The target was the energy transducer TonB from Sphingomonadales, or possibly one domain of it. The site was a helical stretch with a neighboring strand and flanking loops, and the binder was an antibody Fv.

Target sequence: MSSALELYRAALWRQIDAHRPRGVTMRGTAMIRFRLSPDGALIEATVSRTSGLIQLDKIALRSVRQAAPFPQAPAGIADTQLTFEIPINFR

Starting Fv: VH: QVQLVQSGAEVKKPGASVKVSCKASGYTFTDYLINWVRQATGQGLEWMGGMKPKNGAIGYAQKFQGRVTMTTNTAISTAYMELSSLRSEDTAVYYCVRDNPFGYVGEGKEVEIPWGQGTLVTVSS VL: QSVLTQPPSASGTPGQRVTISCSGSSSDIDFEDLSWYQQLPGTAPKLLIYSGNKRPSGVPDRFSGSKSGTSASLAIGGLQSEDEADYYCAALDDSSEDLWVFGGGTRLTVL

Modelled complex:
């Protein structure tokens, strides 16, 4: 149950990472909180911890938006468990 | 309704500073970004910088780095833009613009980008 | 430097359809989140189109947007005299520290 959710979270992170725009030269980390429907649609996303730079925060949010839709949630996961917080790192 | 009301026109001499205010109403001030955009007479739009009042995230356009300071007073829902070392080419209308935090992607949500009425700053000797 | 290029002017007669292009000089510009603004003489700009092709409430459906990887287009159907204005595209440029880059603007004249 928790490992199914942990594996799901890792898959979400990999999909978001694959959609980060190229050419970003700024450095920092934004924490993004986002909520999914059971079928993997993105319902909302917000910056829960700023990188300190508006541009990086917006790029991080765009990466989550552009990665949608996500895989269907694992069976047995309640809708209240489909809120995630993931770091988006810009090295 | 959402309103952004800016301070009145200013006349400045070269070398001075100007501080333009933008009072927001009709929404939760700390939930949105505030951007500043200027327009010289007969010219296009130029982004100067912006910030999110709630978390202190900020970004200045490269052209204005070192001359511009953007601040807020959240108790009175007001944003400020201060531009120093003014030159004649800084003569422009300065706008504040409320911007959605680009990370909201929910279905059916309304997007609105309200602009202030503009503040003419004239720099002349 | 990445620049959004618009024709400096466009014209049409009432009832016609006109289009205004916006193209980028590089692939670093985010055309998926490109916006269009209308600026009537003496007024602040107003949002017409966001996310390349979506229309906010209160904007007539005769305004429409389209996008592709390095370009976008604003179309105005059923042209009216009140559409005479300056039109700007704007987007995020991933290679820049600037949040918005604006096109140079297109002055639309209704003949």

Residues are numbered sequentially along each chain, not by an antibody scheme. On the target, the helical part of the site included I54, Q55, K58, R62 and R65, and the strand included I43 through V47. All structures and binding outcomes here were computed, not measured. The starting Fv, the first running best, could not be placed reliably on the target.

The first candidate was heavy-chain I58Y with light-chain L92Y, and its predicted binding was diminished. It also lacked a reliable pose, so no contacts explained the difference.

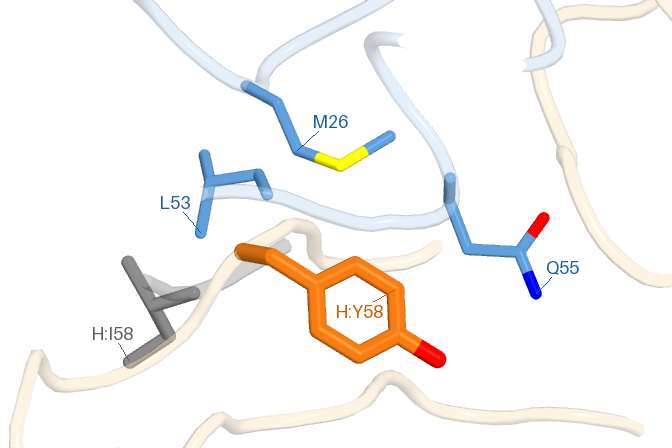
Heavy-chain I58Y, the old binder laid onto the new pose, with the old side chain gray, the new one orange and target M26, L53 and Q55 blue. Dashes in these pictures mark polar contacts in a single prediction; some don't hold up in repeat predictions, and the text doesn't count them.

Applied to the starting Fv, heavy-chain I58T/Y104V with light-chain L92F/E97R was predicted to benefit binding, and became the running best. A defined pose emerged: heavy-chain T58 made a backbone-to-backbone hydrogen bond with target I54, and heavy-chain V104 rested against target A45. Light-chain F92 met target K58, while light-chain R97 lay against target M26 and made a backbone hydrogen bond to Q55. No single mutation could be credited.

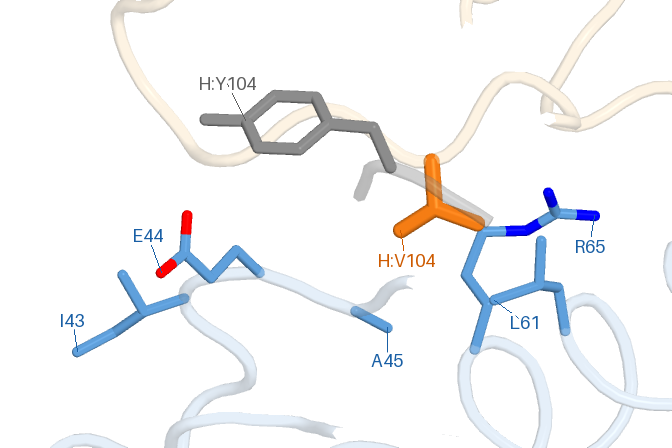
Heavy-chain Y104V beside target I43, E44, A45, L61 and R65.

Carrying light-chain D94Y, the binder was expected to attach more firmly, and the mutation was kept. The aspartate had touched target I59 and formed a salt bridge with R62. Tyrosine gave up the bridge but touched both residues and reached target P21, suggesting that this patch suited a broad ring. Heavy-chain D99 also gained a salt bridge with target K58.

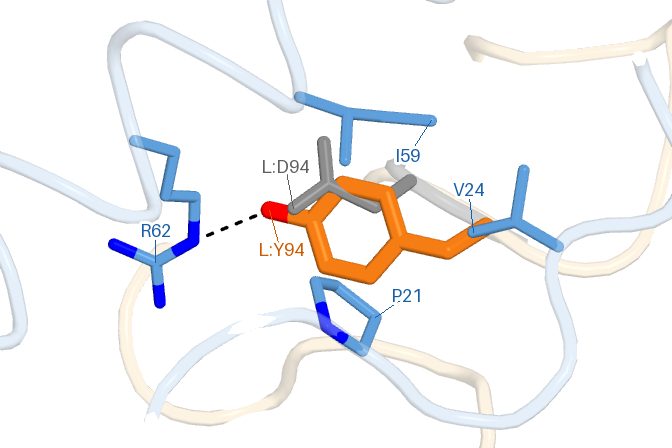
Light-chain D94Y among target P21, V24, I59 and R62.

Our calculations indicated that light-chain E32Q/L99K strongly disfavored complex formation, and the pose became uncertain. Light-chain E32 had only grazed target R62, whereas L99 had nestled against target Q55 and K58. Placing one lysine beside another may have caused repulsion, though the two mutations were not separated.

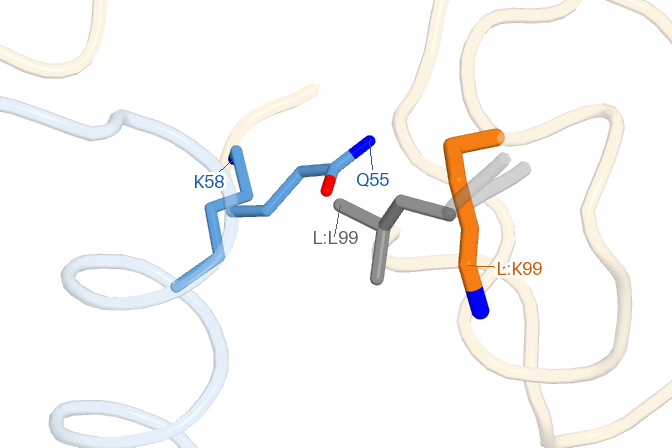
Light-chain L99K near target Q55 and K58.

When the binder took on heavy-chain D99E with light-chain R97E/L99Q, its predicted engagement was impaired. Heavy-chain E99 preserved the salt bridge with target K58, which pointed toward the light-chain changes: E97 lost target M26 and Q55, and Q99 kept target Q55 but lost K58. Heavy-chain N55 also parted from target T50.

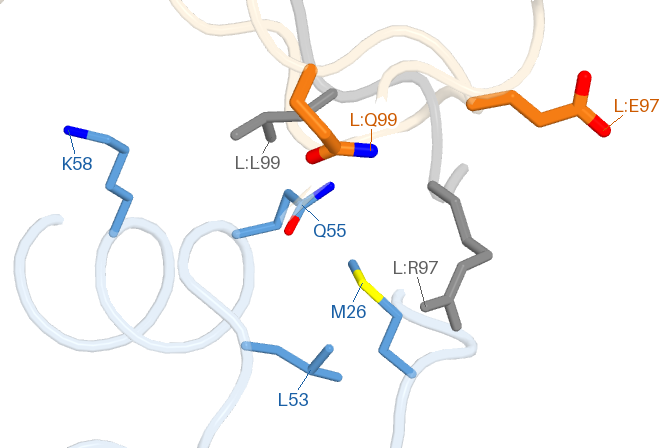
Light-chain R97E/L99Q with target M26, L53, Q55 and K58.

The next candidate was heavy-chain G59F/F102M/G103N with light-chain D33E, and its predicted binding was greatly diminished, with no dependable pose. Heavy-chain F102 had contacted target V47, D57, K58 and L61, and light-chain D33 had paired with target R65. Both glycines had skimmed the target, so larger residues may have crowded it, but the cause could not be isolated.

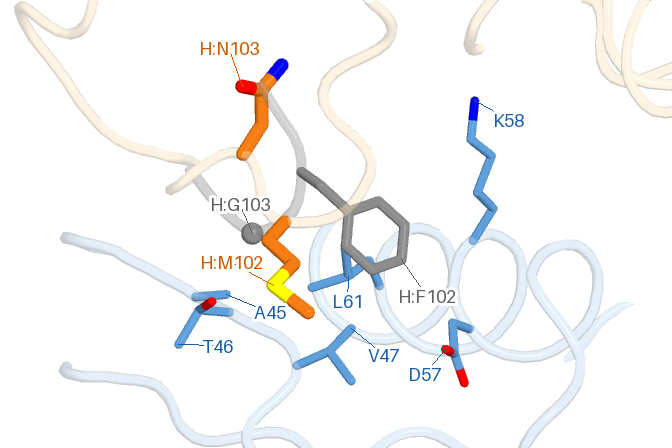
Heavy-chain F102M/G103N near target A45, T46, V47, D57, K58 and L61.

Applied alone, heavy-chain G59I was predicted to be highly detrimental, and the Fv could no longer be placed reliably. The glycine had brushed target I54 and Q55, right beside the backbone bond from heavy-chain T58. There was probably no room for a branched side chain.

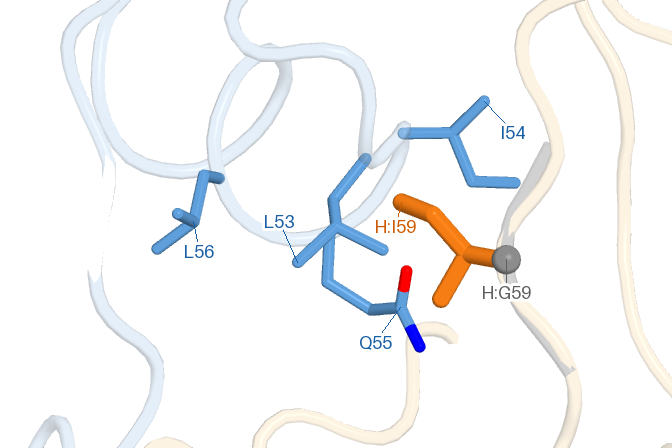
Heavy-chain G59I laid onto the earlier pose, by target L53, I54, Q55 and L56.

Carrying heavy-chain F102L/G103S/V104Y, the binder was expected to hold more firmly, and became the running best. Leucine lost the phenylalanine's contacts with target D57 and L61, but kept V47 and K58 and added backbone hydrogen bonds to T46 and V47. Serine settled against target T46. The restored tyrosine kept the backbone bond that valine had by then formed with target A45, and reached L42 and R65. A closer fit along the strand may have outweighed the loss of heavy-chain L33's contact with target I54.

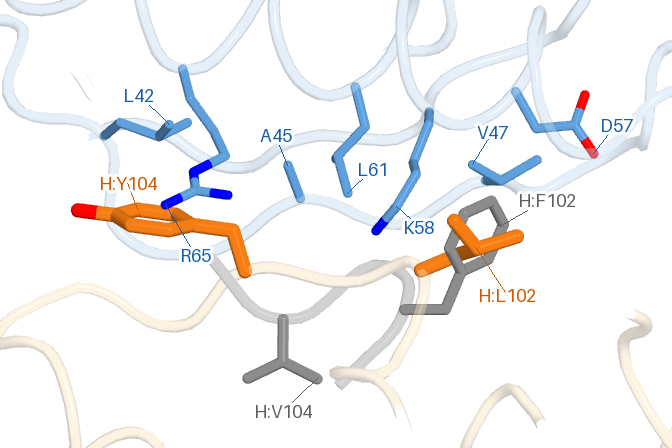
Heavy-chain F102L/V104Y with target L42, A45, V47, K58 and R65.

Our calculations indicated that heavy-chain G59R strongly disfavored the complex. Arginine touched target Q55 more fully than glycine had, but the backbone hydrogen bonds from heavy-chain T58 to target I54 and from light-chain R97 to target Q55 disappeared. Its bulk apparently wedged the partners apart.

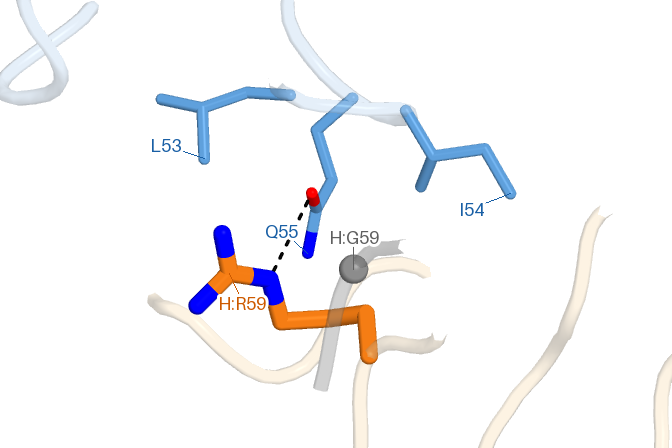
Heavy-chain G59R beside target L53, I54 and Q55.

When the binder took on heavy-chain T58Y, its modelled engagement was severely impaired and the pose became unreliable. Threonine had bonded to target I54 through its backbone, which tyrosine could in principle also do. The large ring perhaps prevented the close approach required.

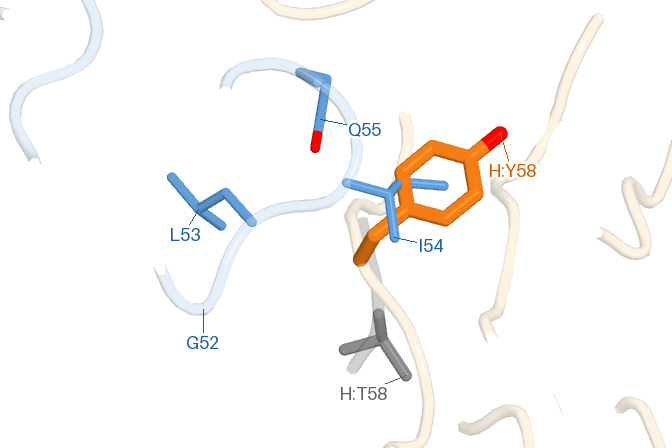
Heavy-chain T58Y laid onto the earlier pose, by target G52, L53, I54 and Q55.

For heavy-chain G106L with light-chain Y94D, predicted binding was diminished. Leucine retained glycine's backbone bond with target I43 and added packing there. Aspartate still touched target P21 and I59, but traded packing against R62 for a salt bridge. Given the earlier gain from light-chain D94Y alone, losing the ring was the likelier cause.

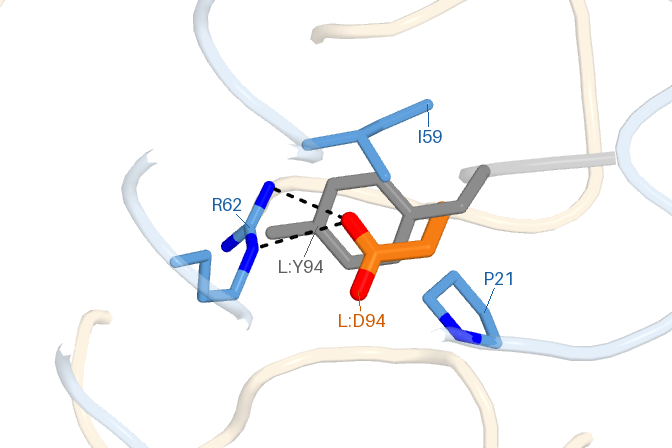
Light-chain Y94D with target P21, I59 and R62.

Applied to the running best, light-chain L99N was predicted to be very harmful to binding. Asparagine kept target Q55 but lost K58, and light-chain R97 lost its hydrogen bond to target Q55. New light-chain contacts, from D30 to target R65 and from F92 and S96 to target Q55, did not compensate. Leucine probably suited the hydrocarbon stem of the target lysine better than a polar amide did.

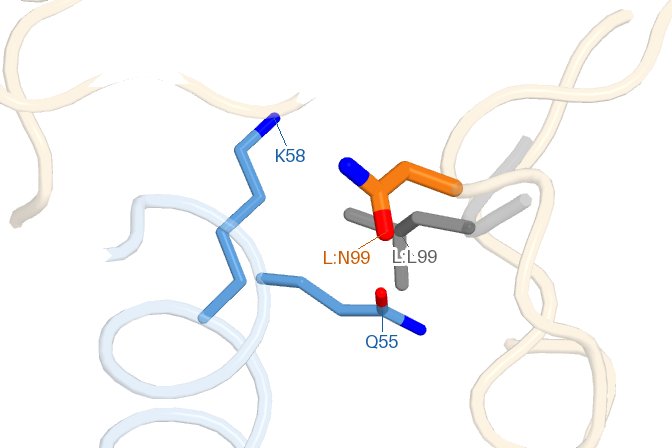
Light-chain L99N next to target Q55 and K58.

Carrying heavy-chain T58F with light-chain D28Q/D33Y, the binder was expected to attach far less firmly, and no trustworthy pose remained. Light-chain D28 had been peripheral, but D33 had at this stage formed a salt bridge with target R62. Removing that charge may have hurt, and the ring at heavy-chain position 58 echoed T58Y.

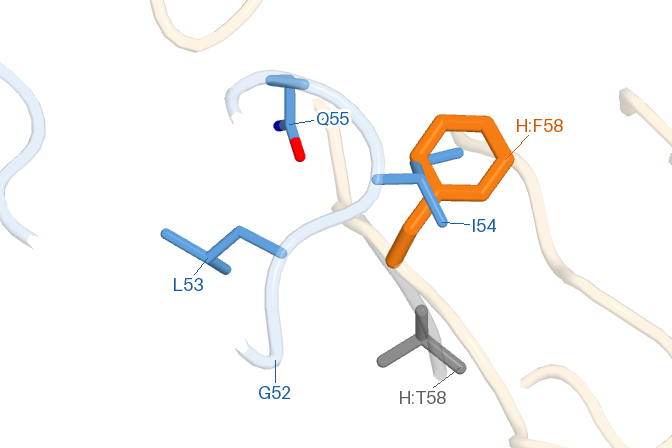
Heavy-chain T58F laid onto the earlier pose, by target G52, L53, I54 and Q55.

Our calculations indicated that heavy-chain G59S disfavored complex formation. Like glycine, serine only brushed target I54 and Q55, yet heavy-chain T58 lost its backbone bond, while light-chain D33 gained a salt bridge with target R65. The penalty was milder than for isoleucine or arginine, consistent with a shortage of space.

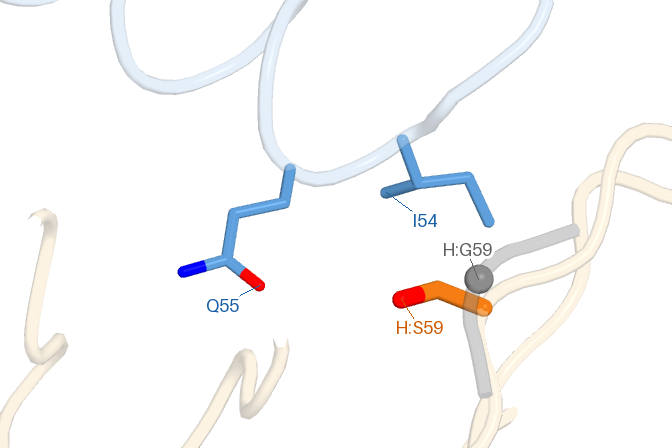
Heavy-chain G59S near target I54 and Q55.

When the binder took on light-chain R97Y/L99K, its predicted engagement was impaired. Tyrosine lost target M26 and the hydrogen bond to Q55, lysine found no lasting contact, and heavy-chain D99 lost its salt bridge with target K58. Light-chain F92 and D98 gained contacts with target Q55 and I59, respectively, apparently too little in return.

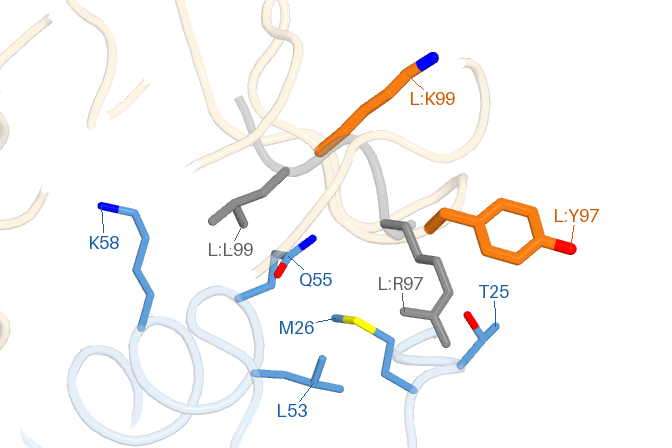
Light-chain R97Y/L99K with target T25, M26, L53, Q55 and K58.

For heavy-chain N100D with light-chain E32D, predicted binding was enhanced, and both were carried forward. The contacts did not explain this: the old residues had grazed target K58 and R62, respectively, and neither aspartate touched the target consistently. The extra negative charge may have complemented the basic helix from a distance.

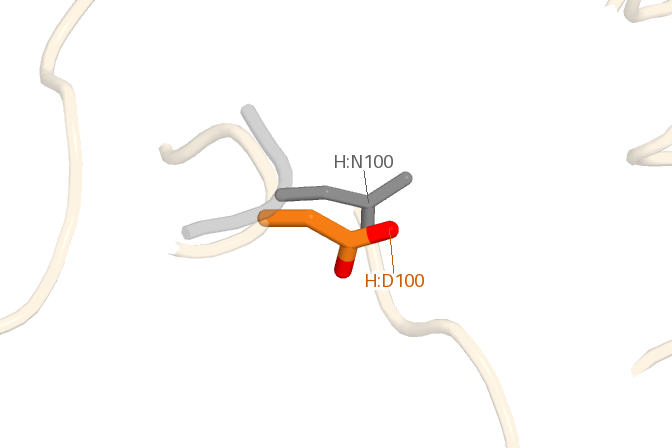
Heavy-chain N100D, with no target residue close enough to draw.

Applied to this binder, heavy-chain P101F was predicted to be beneficial, and was kept. Proline had made no stable contact, whereas phenylalanine lay against target K58, plausibly covering more of its stem. Heavy-chain Y60 gained a backbone hydrogen bond to target Q55, and light-chain D33 a salt bridge with target K58. Heavy-chain L102 reached target I54 but lost its backbone bond with V47.

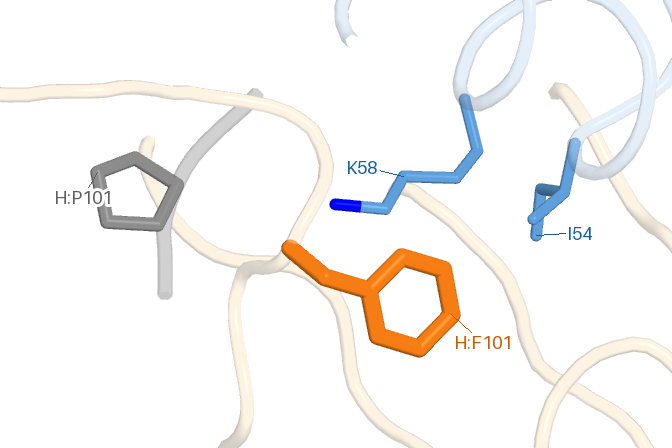
Heavy-chain P101F, the old binder laid onto the new pose, by target I54 and K58.

That candidate was the best overall, with a confidently modelled interface and far better predicted binding than the start. It carried heavy-chain I58T/N100D/P101F/F102L/G103S and light-chain E32D/L92F/D94Y/E97R.

Final Fv: VH: QVQLVQSGAEVKKPGASVKVSCKASGYTFTDYLINWVRQATGQGLEWMGGMKPKNGATGYAQKFQGRVTMTTNTAISTAYMELSSLRSEDTAVYYCVRDDFLSYVGEGKEVEIPWGQGTLVTVSS VL: QSVLTQPPSASGTPGQRVTISCSGSSSDIDFDDLSWYQQLPGTAPKLLIYSGNKRPSGVPDRFSGSKSGTSASLAIGGLQSEDEADYYCAAFDYSSRDLWVFGGGTRLTVL

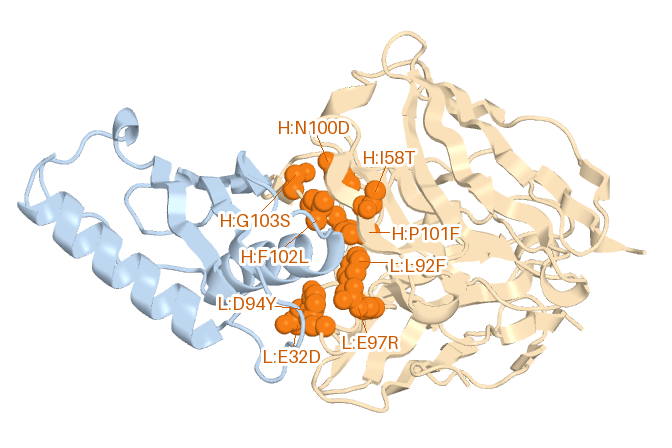
The final complex, with the target pale blue, the binder pale orange and side chains that differ from the start as orange spheres.

The predictions favored surrounding target K58 with nonpolar and aromatic side chains: heavy-chain F101 and L102, and light-chain F92, Y94 and L99. Single mutations supported F101, Y94 and L99 most directly. Acidic light-chain D33 paired with target K58 and R65, although near target P21, I59 and R62 the ring of light-chain Y94 did better than a salt bridge. At the edges, heavy-chain Y104 covered target L42 and R65, the long light-chain R97 lay against target M26, and heavy-chain N55 and A57 met target T50.

The favored design also relied on backbone hydrogen bonds, from heavy-chain Y104 and G106 to the target strand at A45 and I43, and from heavy-chain T58 and Y60 and light-chain R97 to target I54 and Q55. That close approach to the helix fared best with threonine at heavy-chain 58 and glycine at 59. The predictions argued against aromatic rings at heavy-chain 58, every side chain tried at heavy-chain 59, and polar or positively charged replacements for light-chain L99.